# Reshaping an antibody's contacts with a phage minor capsid protein

The target is a minor capsid protein from an unclassified member of the Caudoviricetes, the tailed phages.

Target sequence: MFPDARMLTDTVTIQIQTSEDRYQKPVYSDATISVVKFDRQNIVSGTGNSQIIVATGIVFVYPKFAVIDGSITFDDSLLNSKIVIDDHSYTISTFKPLHEAFSADIFCYEIGVI

Starting antibody, heavy chain (HC) and light chain (LC), each numbered sequentially: VH: QVQLTESGPGLVAPSQSLSITCTVSGFSLTNLQVHWVRQPPGKGLEWLVVITLEGNTNYNSALKSRLSISKDNSKSQVFLKMNSLQTDDTAMYYCARLIQRTYWGQGTTLTVSS VL: DIELTQSPATLSVTPGDSVSLSCRASQSIKRALHWYQQKSHESPRLLIKYAMHLDSGIPSRFSGSGSGTDFTLSINSVETEDFGMYFCQQQMGSSVTFGGGTKLEIK

Co-folded model of the target and the binder:
């Protein structure tokens, strides 16, 4: 089920709001995740003639292999965050945790970007 | 194409301060982490500091008290300052991107001598 | 801080020999280990990223292996253009460390 770790050659940086300053402006921090895989693909939602593209790529984060800088919460709070992949800026549009078959442990996070 | 170009004073007297500039072309500094690395003549590479997409910084702990980094995204420039120079600060100074894709400047030589 | 220890400090070889260079991390860095070549008066050049992935344009005589704390760069049949310095670099997030380097020189 795990991929060959030799294929995990990507690095992404996610802009995460950590606080607000005294003027109520967001304060962001960068969280870098390396040893991940970025696949370009169109992800659609809807049926028949009502399909729309909700992501143009997926970042696969396997906690067993990934190197994560900083404290990051992997949940829906990541939605709409800026994510930089290979020096190009994207927005996180979908988030899907996948669990291991026989535990509550996370097998993979699928992070869709647009 | 990404290009990083360092510019600095060349020769500085002991106890003075270093100010060097990295000018980046081809990418936006809002999508790029920039590192400074130095190399004394005939010696190895020494990482100094990084400034991240949001301007967060992380310094080489041994040099932290003497280093400061900043950037101006609109000018595509990153600024390194080092105080209280000594003759053993004589080195080639590089600005670089060190993640997934790497780009090194040509370097700028600093000589600290009276 | 994560320390990287490269060995040996110097390798003296004849063109055509095959060699292995070692890099050991003070704690696990998984596969977040990169290898650079540096020739005299040049900027470093990336050879291998994430322990084993050849960078674009790097000859196939170069290969990398390892994970965790022990990493190896191998050069199969050294060519005259391969002489120079080799550095390993760890990247656990935004913090970076370089190894002390291995000099590959002609015997």
């Amino acid at each position: 089920m795990f991929p060959d770790a030799r294929m995990l050659t990507d690095t992404v940086t996610i802009q995460i709001q950590t606080s607000e300053d005294r003027y109520q402006k967001p304060v962001y921090s960068d969280a870098t995740i390396s040893v991940v895989k970025f696949d370009r693909q169109n992800i659609v939602s809807g049926t028949g003639n009502s399909q729309i593209i909700v992501a143009t790529g997926i970042v696969f984060v396997y906690p067993k292999f990934a190197v994560i800088d900083g404290s990051i919460t992997f949940d829906d709070s990541l939605l709409n965050s800026k994510i930089v992949i290979d020096d190009h800026s994207y927005t996180i549009s979908t988030f899907k945790p996948l669990h291991e078959a026989f535990s509550a442990d996370i097998f993979c996070y699928e992070i869709g970007v647009i | 194409q990404v290009q990083l170009t360092e510019s600095g004073p060349g020769l500085v007297a002991p106890s003075q301060s270093l100010s060097i500039t990295c000018t980046v072309s081809g990418f936006s500094l809002t999508n790029l982490q920039v590192h400074w690395v130095r190399q004394p003549p005939g010696k190895g590479l020494e990482w100094l500091v990084v400034i991240t997409l949001e301007g967060n910084t992380n310094y080489n702990s041994a040099l932290k008290s003497r280093l400061s980094i900043s950037k101006d995204n609109s000018k595509s420039q990153v600024f390194l300052k080092m105080n209280s120079l000594q003759t053993d600060d004589t080195a080639m100074y590089y600005c670089a991107r060190l993640i997934q894709r790497t780009y090194w400047g040509q370097g700028t030589t600093l000589t600290v001598s009276s | 801080d994560i320390e990287l220890t490269q060995s040996p400090a110097t390798l003296s070889v004849t063109p055509g020999d095959s060699v292995s260079l070692s890099c050991r991390a003070s704690q696990s860095i998984k596969r977040a280990l990169h290898w650079y070549q540096q020739k005299s008066h040049e900027s470093p050049r990336l050879l291998i990223k994430y322990a084993m992935h050849l960078d674009s344009g790097i000859p196939s005589r170069f290969s990398g292996s390892g994970s965790g704390t022990d990493f190896t760069l191998s050069i199969n049949s050294v060519e005259t253009e391969d002489f120079g310095m080799y550095f390993c670099q760890q990247q656990m997030g935004s913090s970076v460390t370089f190894g002390g380097g291995t000099k590959l020189e002609i015997k």

Every structure here is a computer model, and every binding outcome is a prediction scored from such modelled interfaces; nothing was measured.

## Round 1: HC Arg97His and LC Ala32Gly

The first changes to the starting design, HC Arg97His and LC Ala32Gly, leave it much less likely to bind, by the model. The starting design stays the running best. HC Arg97, in CDR-H3, forms a salt bridge with the target's Asp87. LC Ala32, in CDR-L1, only grazes the target's Val35 and Val67. The variant's interface is not modelled reliably, so its new contacts are unknown. Histidine carries a weaker positive charge than arginine, which may cost the salt bridge.

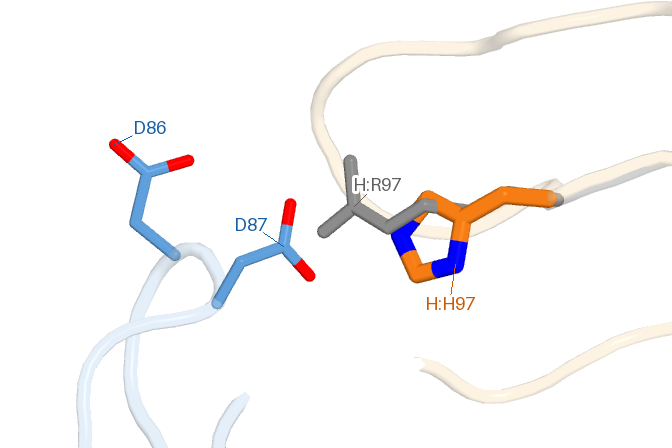
HC Arg97His laid onto the earlier pose, with the old side chain in gray, the new one in orange, and the target's Asp86 and Asp87 in blue. Only one of the repeated predictions is pictured each time, with dashes for its possible hydrogen bonds; the discussion ignores those that don't recur across predictions.

## Round 2: HC Asn31Leu and HC Gln100His

HC Asn31Leu and HC Gln100His together make a design that is more likely to bind, by the model, and it becomes the running best. In CDR-H1, Asn31 hydrogen-bonds to the target's Lys82 and touches Val84; Leu31 keeps only the Val84 contact. In CDR-H3, Gln100 hydrogen-bonds to the target's Asp10, whereas His100 bonds to Thr13 and the backbone of Thr11 and rests against Thr11 and Val12. The broader contact of His100 may help, but the two changes were not separated.

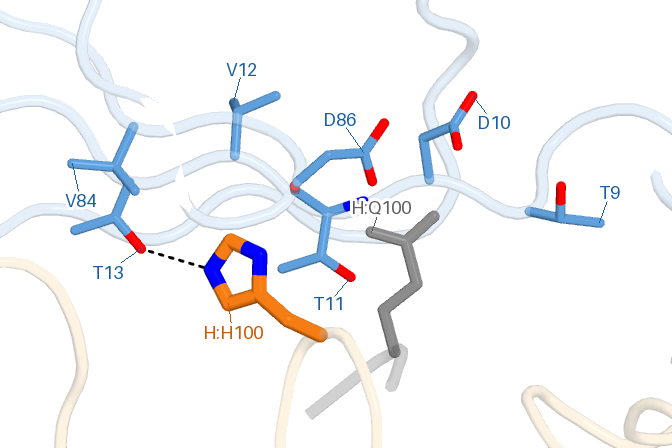
HC Gln100His beside the target's Thr9, Asp10, Thr11, Val12, Thr13, Val84 and Asp86.

## Round 3: LC Tyr50Phe and LC Ser94Val

With LC Tyr50Phe and LC Ser94Val, the antibody is much less likely to bind, by the model, so the running best is kept. Tyr50, in CDR-L2, hydrogen-bonds to the target's Thr11 and Ser34 and lies against Ser34 and Val35. Ser94, in CDR-L3, bonds to Asp69 through its backbone. No trustworthy pose shows what replaces these contacts. Phenylalanine lacks tyrosine's hydroxyl, so losing the polar contacts at position 50 is a plausible cause.

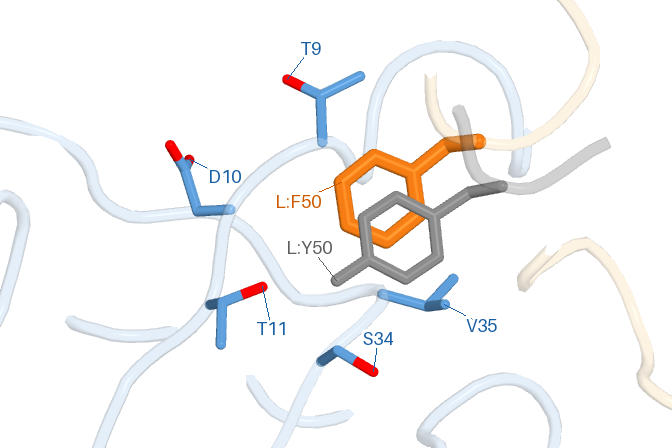
LC Tyr50Phe beside the target's Thr9, Asp10, Thr11, Ser34 and Val35.

## Round 4: HC Leu31Phe and LC Arg31Asn

By the model, HC Leu31Phe plus LC Arg31Asn is much less likely to bind, and the running best does not change. HC Leu31 sits against the target's Val84, while LC Arg31, in CDR-L1, touches Ala5. The variant's own contacts cannot be read with confidence. Phenylalanine is also nonpolar but bulkier than leucine, so it may fit poorly; the light-chain change could equally be to blame.

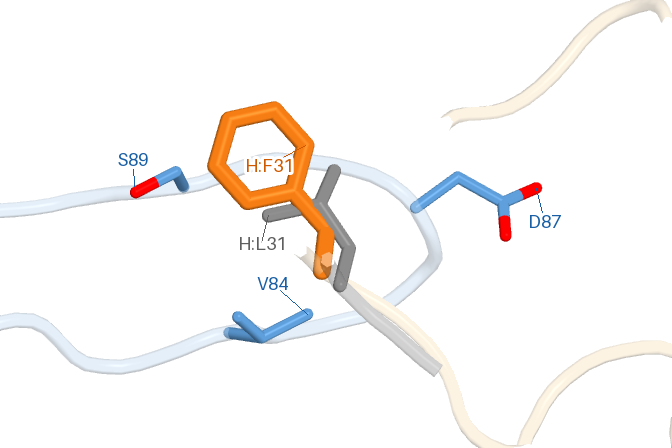
HC Leu31Phe beside the target's Val84, Asp87 and Ser89.

## Round 5: HC Leu53Gln and HC Asn56Tyr

Two CDR-H2 changes, HC Leu53Gln and HC Asn56Tyr, give a variant much less likely to bind, by the model. The running best stands. Leu53 lies against the target's Asp30, and Asn56 sits lightly near Tyr28, Ser29 and Asp30. The new interface is too uncertain to interpret. Tyrosine is far larger than asparagine, so crowding is possible.

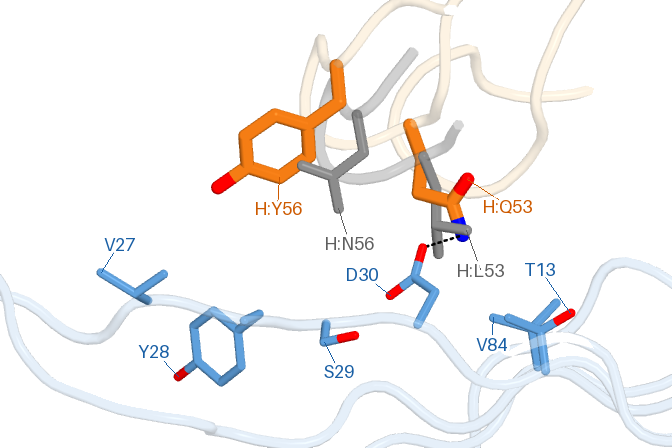
HC Leu53Gln and HC Asn56Tyr beside the target's Thr13, Val27, Tyr28, Ser29, Asp30 and Val84.

## Round 6: HC Leu31Asn and HC Leu53Gly

HC Leu31Asn, which restores the starting residue, is paired with HC Leu53Gly. The result is much less likely to bind, by the model, and is not carried forward. Asn31 regains its hydrogen bond to the target's Lys82 and still touches Val84. Gly53 has no side chain to lay against Asp30, though its backbone bonds there. His100 loses its bond to the backbone of Thr11. The loss of nonpolar surface at both positions may outweigh the polar gains.

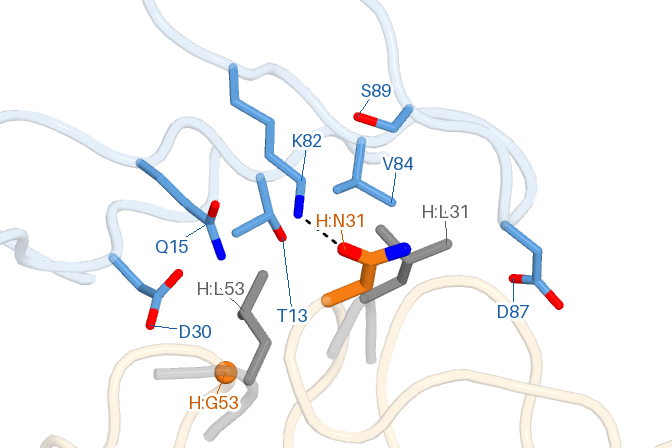
HC Leu31Asn and HC Leu53Gly beside the target's Thr13, Gln15, Asp30, Lys82, Val84, Asp87 and Ser89.

## Round 7: LC Gly93His

LC Gly93His, made alone, is more likely to bind, by the model, and becomes the running best. Gly93, in CDR-L3, merely skims the target's Asp69; His93 hydrogen-bonds to it through its backbone. Elsewhere, contacts are both gained and lost: LC Tyr50 now touches Val67, while HC Glu54 loses its bond to Gln15. Histidine can carry positive charge, which may suit the acidic Asp69, but the contacts do not settle the cause.

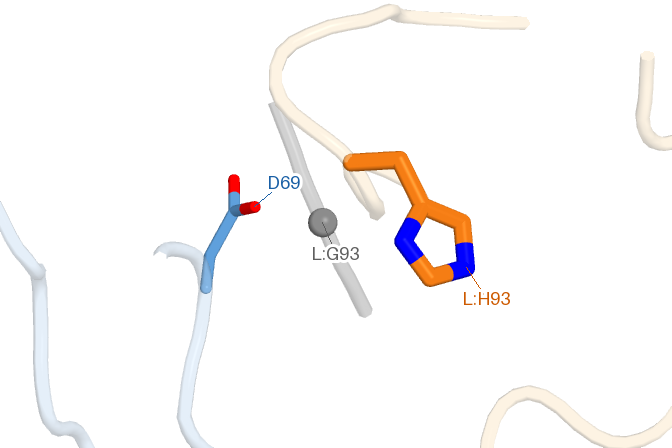
LC Gly93His beside the target's Asp69.

## Round 8: HC Asn56Thr and HC Arg97Tyr

Carrying HC Asn56Thr and HC Arg97Tyr, the antibody is much less likely to bind, by the model; the running best remains in place. Asn56 now hydrogen-bonds to the backbone of the target's Tyr28, and Arg97 still pairs with Asp87. The model offers no dependable view of the replacements. Tyrosine has no positive charge to offer Asp87, a likely weakness, although Asn56Thr may contribute.

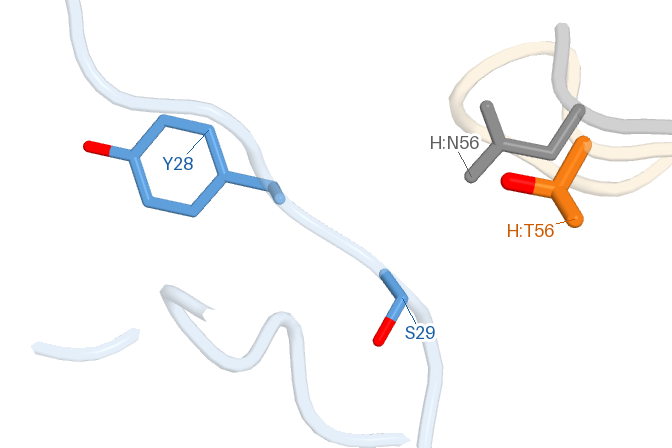
HC Asn56Thr beside the target's Tyr28 and Ser29.

## Round 9: HC Leu31Asn and HC Leu32Ile

HC Leu31Asn returns, this time with HC Leu32Ile, also in CDR-H1. This pair is much less likely to bind, by the model, so it is dropped. Leu31 touches the target's Val84, His88 and Ser89; Asn31 keeps Val84 and adds hydrogen bonds to Lys82 and the backbone of Asp87. Leu32 rests against Asp87, but Ile32 hardly reaches it. His100 also loses its bond to Thr13. Extra polar bonds at position 31 apparently do not make up for the lost contacts.

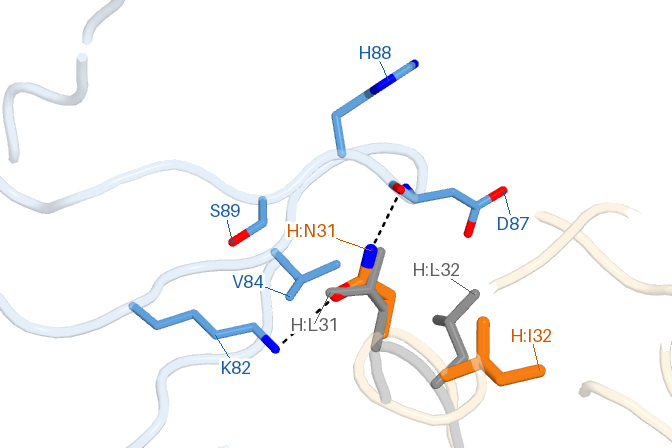
HC Leu31Asn and HC Leu32Ile beside the target's Lys82, Val84, Asp87, His88 and Ser89.

## Round 10: HC Leu31Ser and HC Glu54Val

The pair HC Leu31Ser and HC Glu54Val is much less likely to bind, by the model, leaving the running best unchanged. Leu31 covers the target's Val84, His88 and Ser89. Glu54, in CDR-H2, lies along Gln15, Tyr28, Ser29 and Asp30, with its negative charge close to that of Asp30. The variant's contacts remain unresolved. Valine removes the like charge but cannot hydrogen-bond through its side chain, and serine is small and polar where leucine is nonpolar.

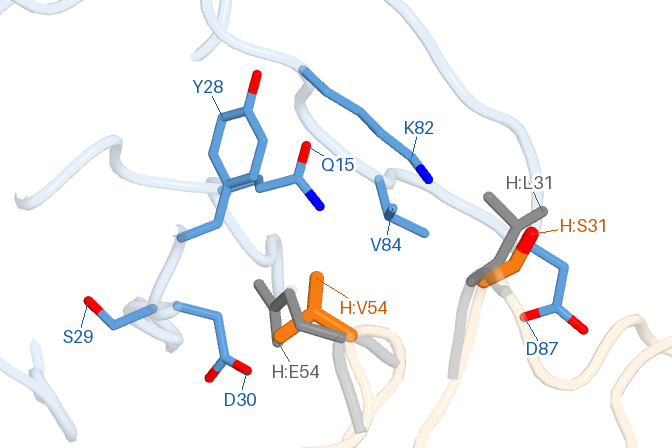
HC Leu31Ser and HC Glu54Val laid onto the earlier pose, beside the target's Gln15, Tyr28, Ser29, Asp30, Lys82, Val84 and Asp87.

## Round 11: HC Leu31Val and HC His100Ile

HC Leu31Val with HC His100Ile is much less likely to bind, by the model. It is set aside. His100 touches the target's Thr11, Val12 and Val84 and hydrogen-bonds to Thr13; Leu31 holds its contacts with Val84, His88 and Ser89. No reliable interface emerges for the variant. Isoleucine's side chain cannot hydrogen-bond to Thr13, which may matter more than the small trim at position 31.

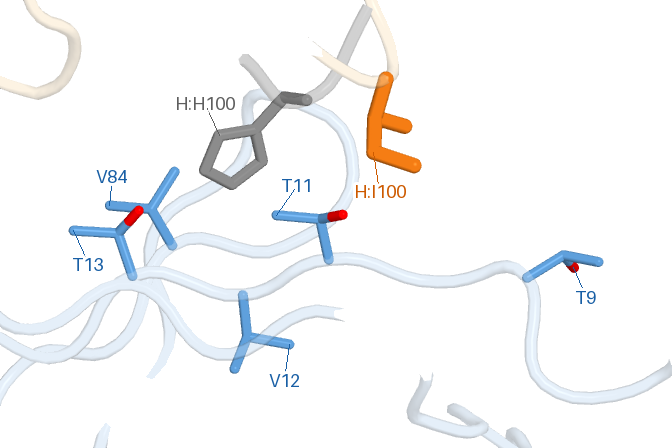
HC His100Ile laid onto the earlier pose, beside the target's Thr9, Thr11, Val12, Thr13 and Val84.

## Round 12: HC Leu53Gly and HC His100Gln

HC Leu53Gly and HC His100Gln yield a variant much less likely to bind, by the model, and the running best holds. Gln100 hydrogen-bonds to the backbone of the target's Thr9 and Thr11 and touches Asp10, but gives up His100's contacts with Thr11, Val12, Val84 and Thr13. Gly53 again offers only a backbone bond to Asp30. Glutamine can hydrogen-bond but lacks histidine's aromatic ring, so lost packing is a reasonable suspect.

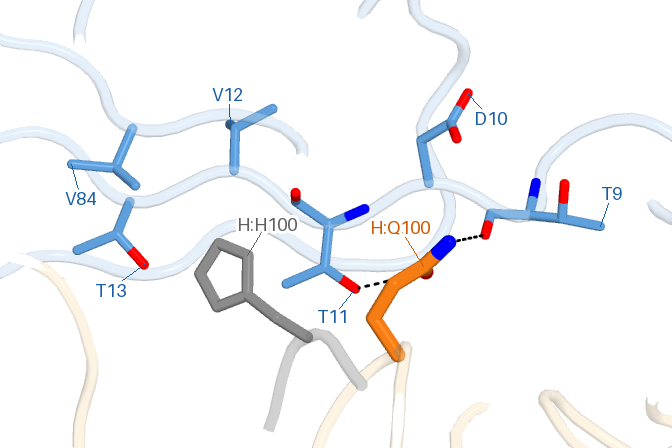
HC His100Gln beside the target's Thr9, Asp10, Thr11, Val12, Thr13 and Val84.

## Round 13: HC Thr30Gly and HC Leu32Phe

After HC Thr30Gly and HC Leu32Phe, the design is much less likely to bind, by the model; neither change is kept. Thr30 bonds to the target's Lys82 through its backbone, and Leu32 rests against Asp87. What the new residues touch is unclear. Glycine makes the loop more flexible and phenylalanine adds bulk, so either could disturb CDR-H1.

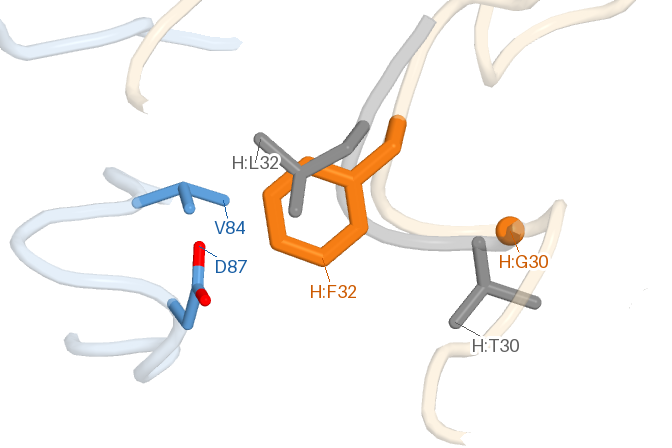
HC Thr30Gly and HC Leu32Phe beside the target's Val84 and Asp87.

## Round 14: HC Glu54Arg and HC Ile99Glu

HC Glu54Arg and HC Ile99Glu make binding much less likely, by the model, and the running best stays. Arg54 hydrogen-bonds to the target's Gln15 and touches Tyr28 and Asp30, so the like charge is gone. Ile99, in CDR-H3, lies against Thr32, but Glu99 holds no lasting contact with the target. Swapping a nonpolar side chain for a charged one probably hurts there, though Arg54 may share the blame.

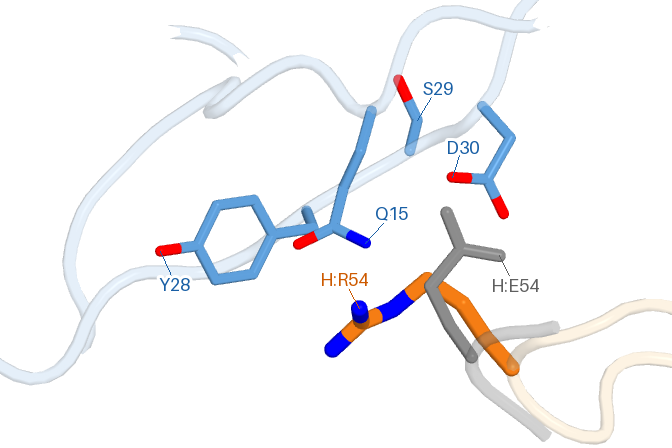
HC Glu54Arg beside the target's Gln15, Tyr28, Ser29 and Asp30.

## Round 15: HC Phe27His and HC Gln33Thr

HC Phe27His and HC Gln33Thr give a design much less likely to bind, by the model, so the running best carries on. Both original CDR-H1 residues touch the target only faintly, Phe27 at Asp87 and Gln33 at Asp30. With no dependable pose for the variant, these contacts do not explain so large a drop.

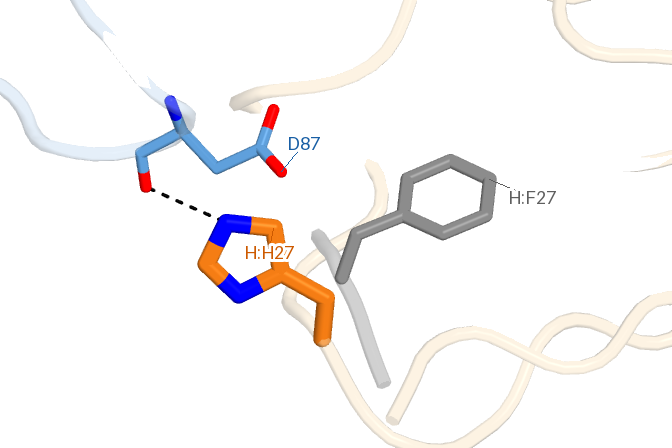
HC Phe27His beside the target's Asp87.

## Round 16: HC Glu54Ser and LC His53Phe

HC Glu54Ser and LC His53Phe together are more likely to bind, by the model, and form the new running best. Ser54 hydrogen-bonds to the target's Gln15 and Asp30, replacing Glu54's broader contact and its like charge near Asp30. In CDR-L2, Phe53 keeps His53's contacts with Arg6 and Thr9 but drops its bonds to the backbone of Ala5 and Arg6. HC Thr52 also regains a bond to Asp30. Removing the charge clash may help, but the pair was not split.

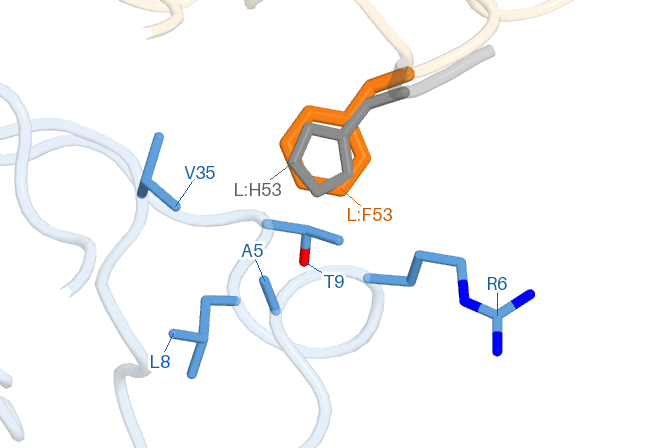
LC His53Phe beside the target's Ala5, Arg6, Leu8, Thr9 and Val35.

## Round 17: HC Leu31Val and LC Phe53Trp

HC Leu31Val and LC Phe53Trp leave the antibody less likely to bind, by the model, and the running best is retained. Val31 still touches the target's Val84. Trp53 keeps Arg6 and Thr9, adds Leu8, and hydrogen-bonds to the backbone of Arg6. The contacts look richer, so they do not explain the decline.

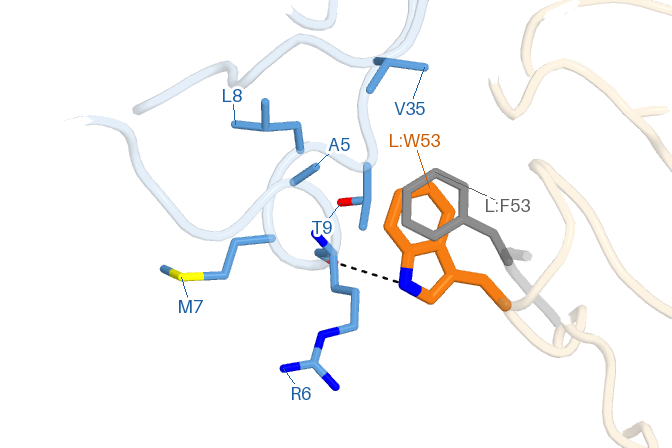
LC Phe53Trp beside the target's Ala5, Arg6, Met7, Leu8, Thr9 and Val35.

## Round 18: HC Arg97Leu and HC Ile99Asp

HC Arg97Leu and HC Ile99Asp produce a variant much less likely to bind, by the model, and the running best stays put. Arg97 pairs with the target's Asp87, and Ile99 rests against Thr32. The replacement contacts cannot be modelled with confidence. Leucine cannot form the salt bridge, and aspartate puts charge where a nonpolar side chain sat; either may be enough.

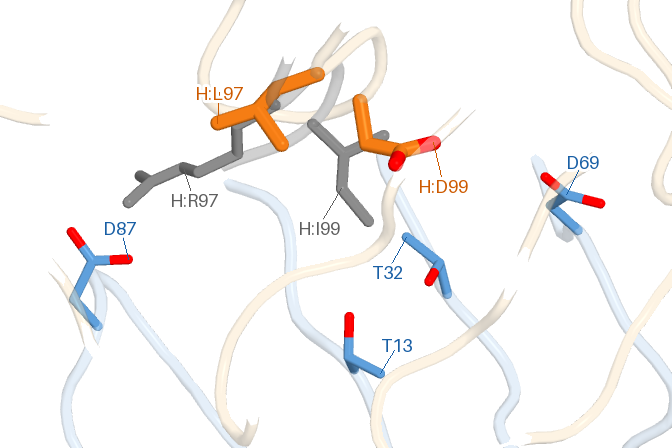
HC Arg97Leu and HC Ile99Asp beside the target's Thr13, Thr32, Asp69 and Asp87.

## The overall best design

The overall best is the design from the HC Glu54Ser and LC His53Phe round. It also carries HC Asn31Leu, HC Gln100His and LC Gly93His, and is much more likely to bind than the starting design, by the model.

Final antibody: VH: QVQLTESGPGLVAPSQSLSITCTVSGFSLTLLQVHWVRQPPGKGLEWLVVITLSGNTNYNSALKSRLSISKDNSKSQVFLKMNSLQTDDTAMYYCARLIHRTYWGQGTTLTVSS VL: DIELTQSPATLSVTPGDSVSLSCRASQSIKRALHWYQQKSHESPRLLIKYAMFLDSGIPSRFSGSGSGTDFTLSINSVETEDFGMYFCQQQMHSSVTFGGGTKLEIK

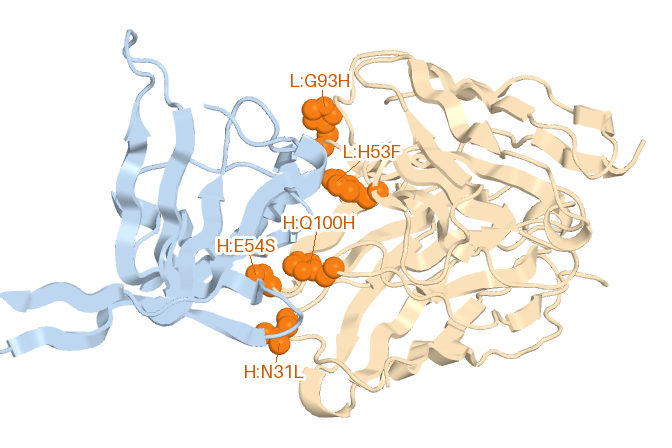
The whole final complex, target pale blue and antibody pale orange, with side chains that differ from the start shown as orange spheres.

## What this target wants from a binder

The predictions favor keeping arginine at HC 97, where it pairs with the target's Asp87; histidine, tyrosine and leucine all fared much worse, each alongside another change. Nearby, they favor leucine at HC 31 against Val84: asparagine, serine, valine and phenylalanine all lost ground, again never alone. Leucine at HC 32 also did better than isoleucine or phenylalanine in the pairs tried.

In CDR-H3, histidine at HC 100 combines contact with Thr11, Val12 and Val84 and a bond to Thr13, which neither isoleucine nor glutamine matched. HC 99 favors nonpolar isoleucine over acidic residues.

Around the target's Asp30, the predictions favor a small polar serine at HC 54. Removing the negative charge is not sufficient, since valine and arginine arrived in losing pairs. Leucine at HC 53 and asparagine at HC 56 are best left alone.

On the light chain, tyrosine at 50 and phenylalanine at 53 are favored, with tryptophan at 53 doubtful. Histidine at 93 has the clearest support, because it was tested alone.

Above all, avoid counting hydrogen bonds as proof of improvement: several variants gained them and still fell behind.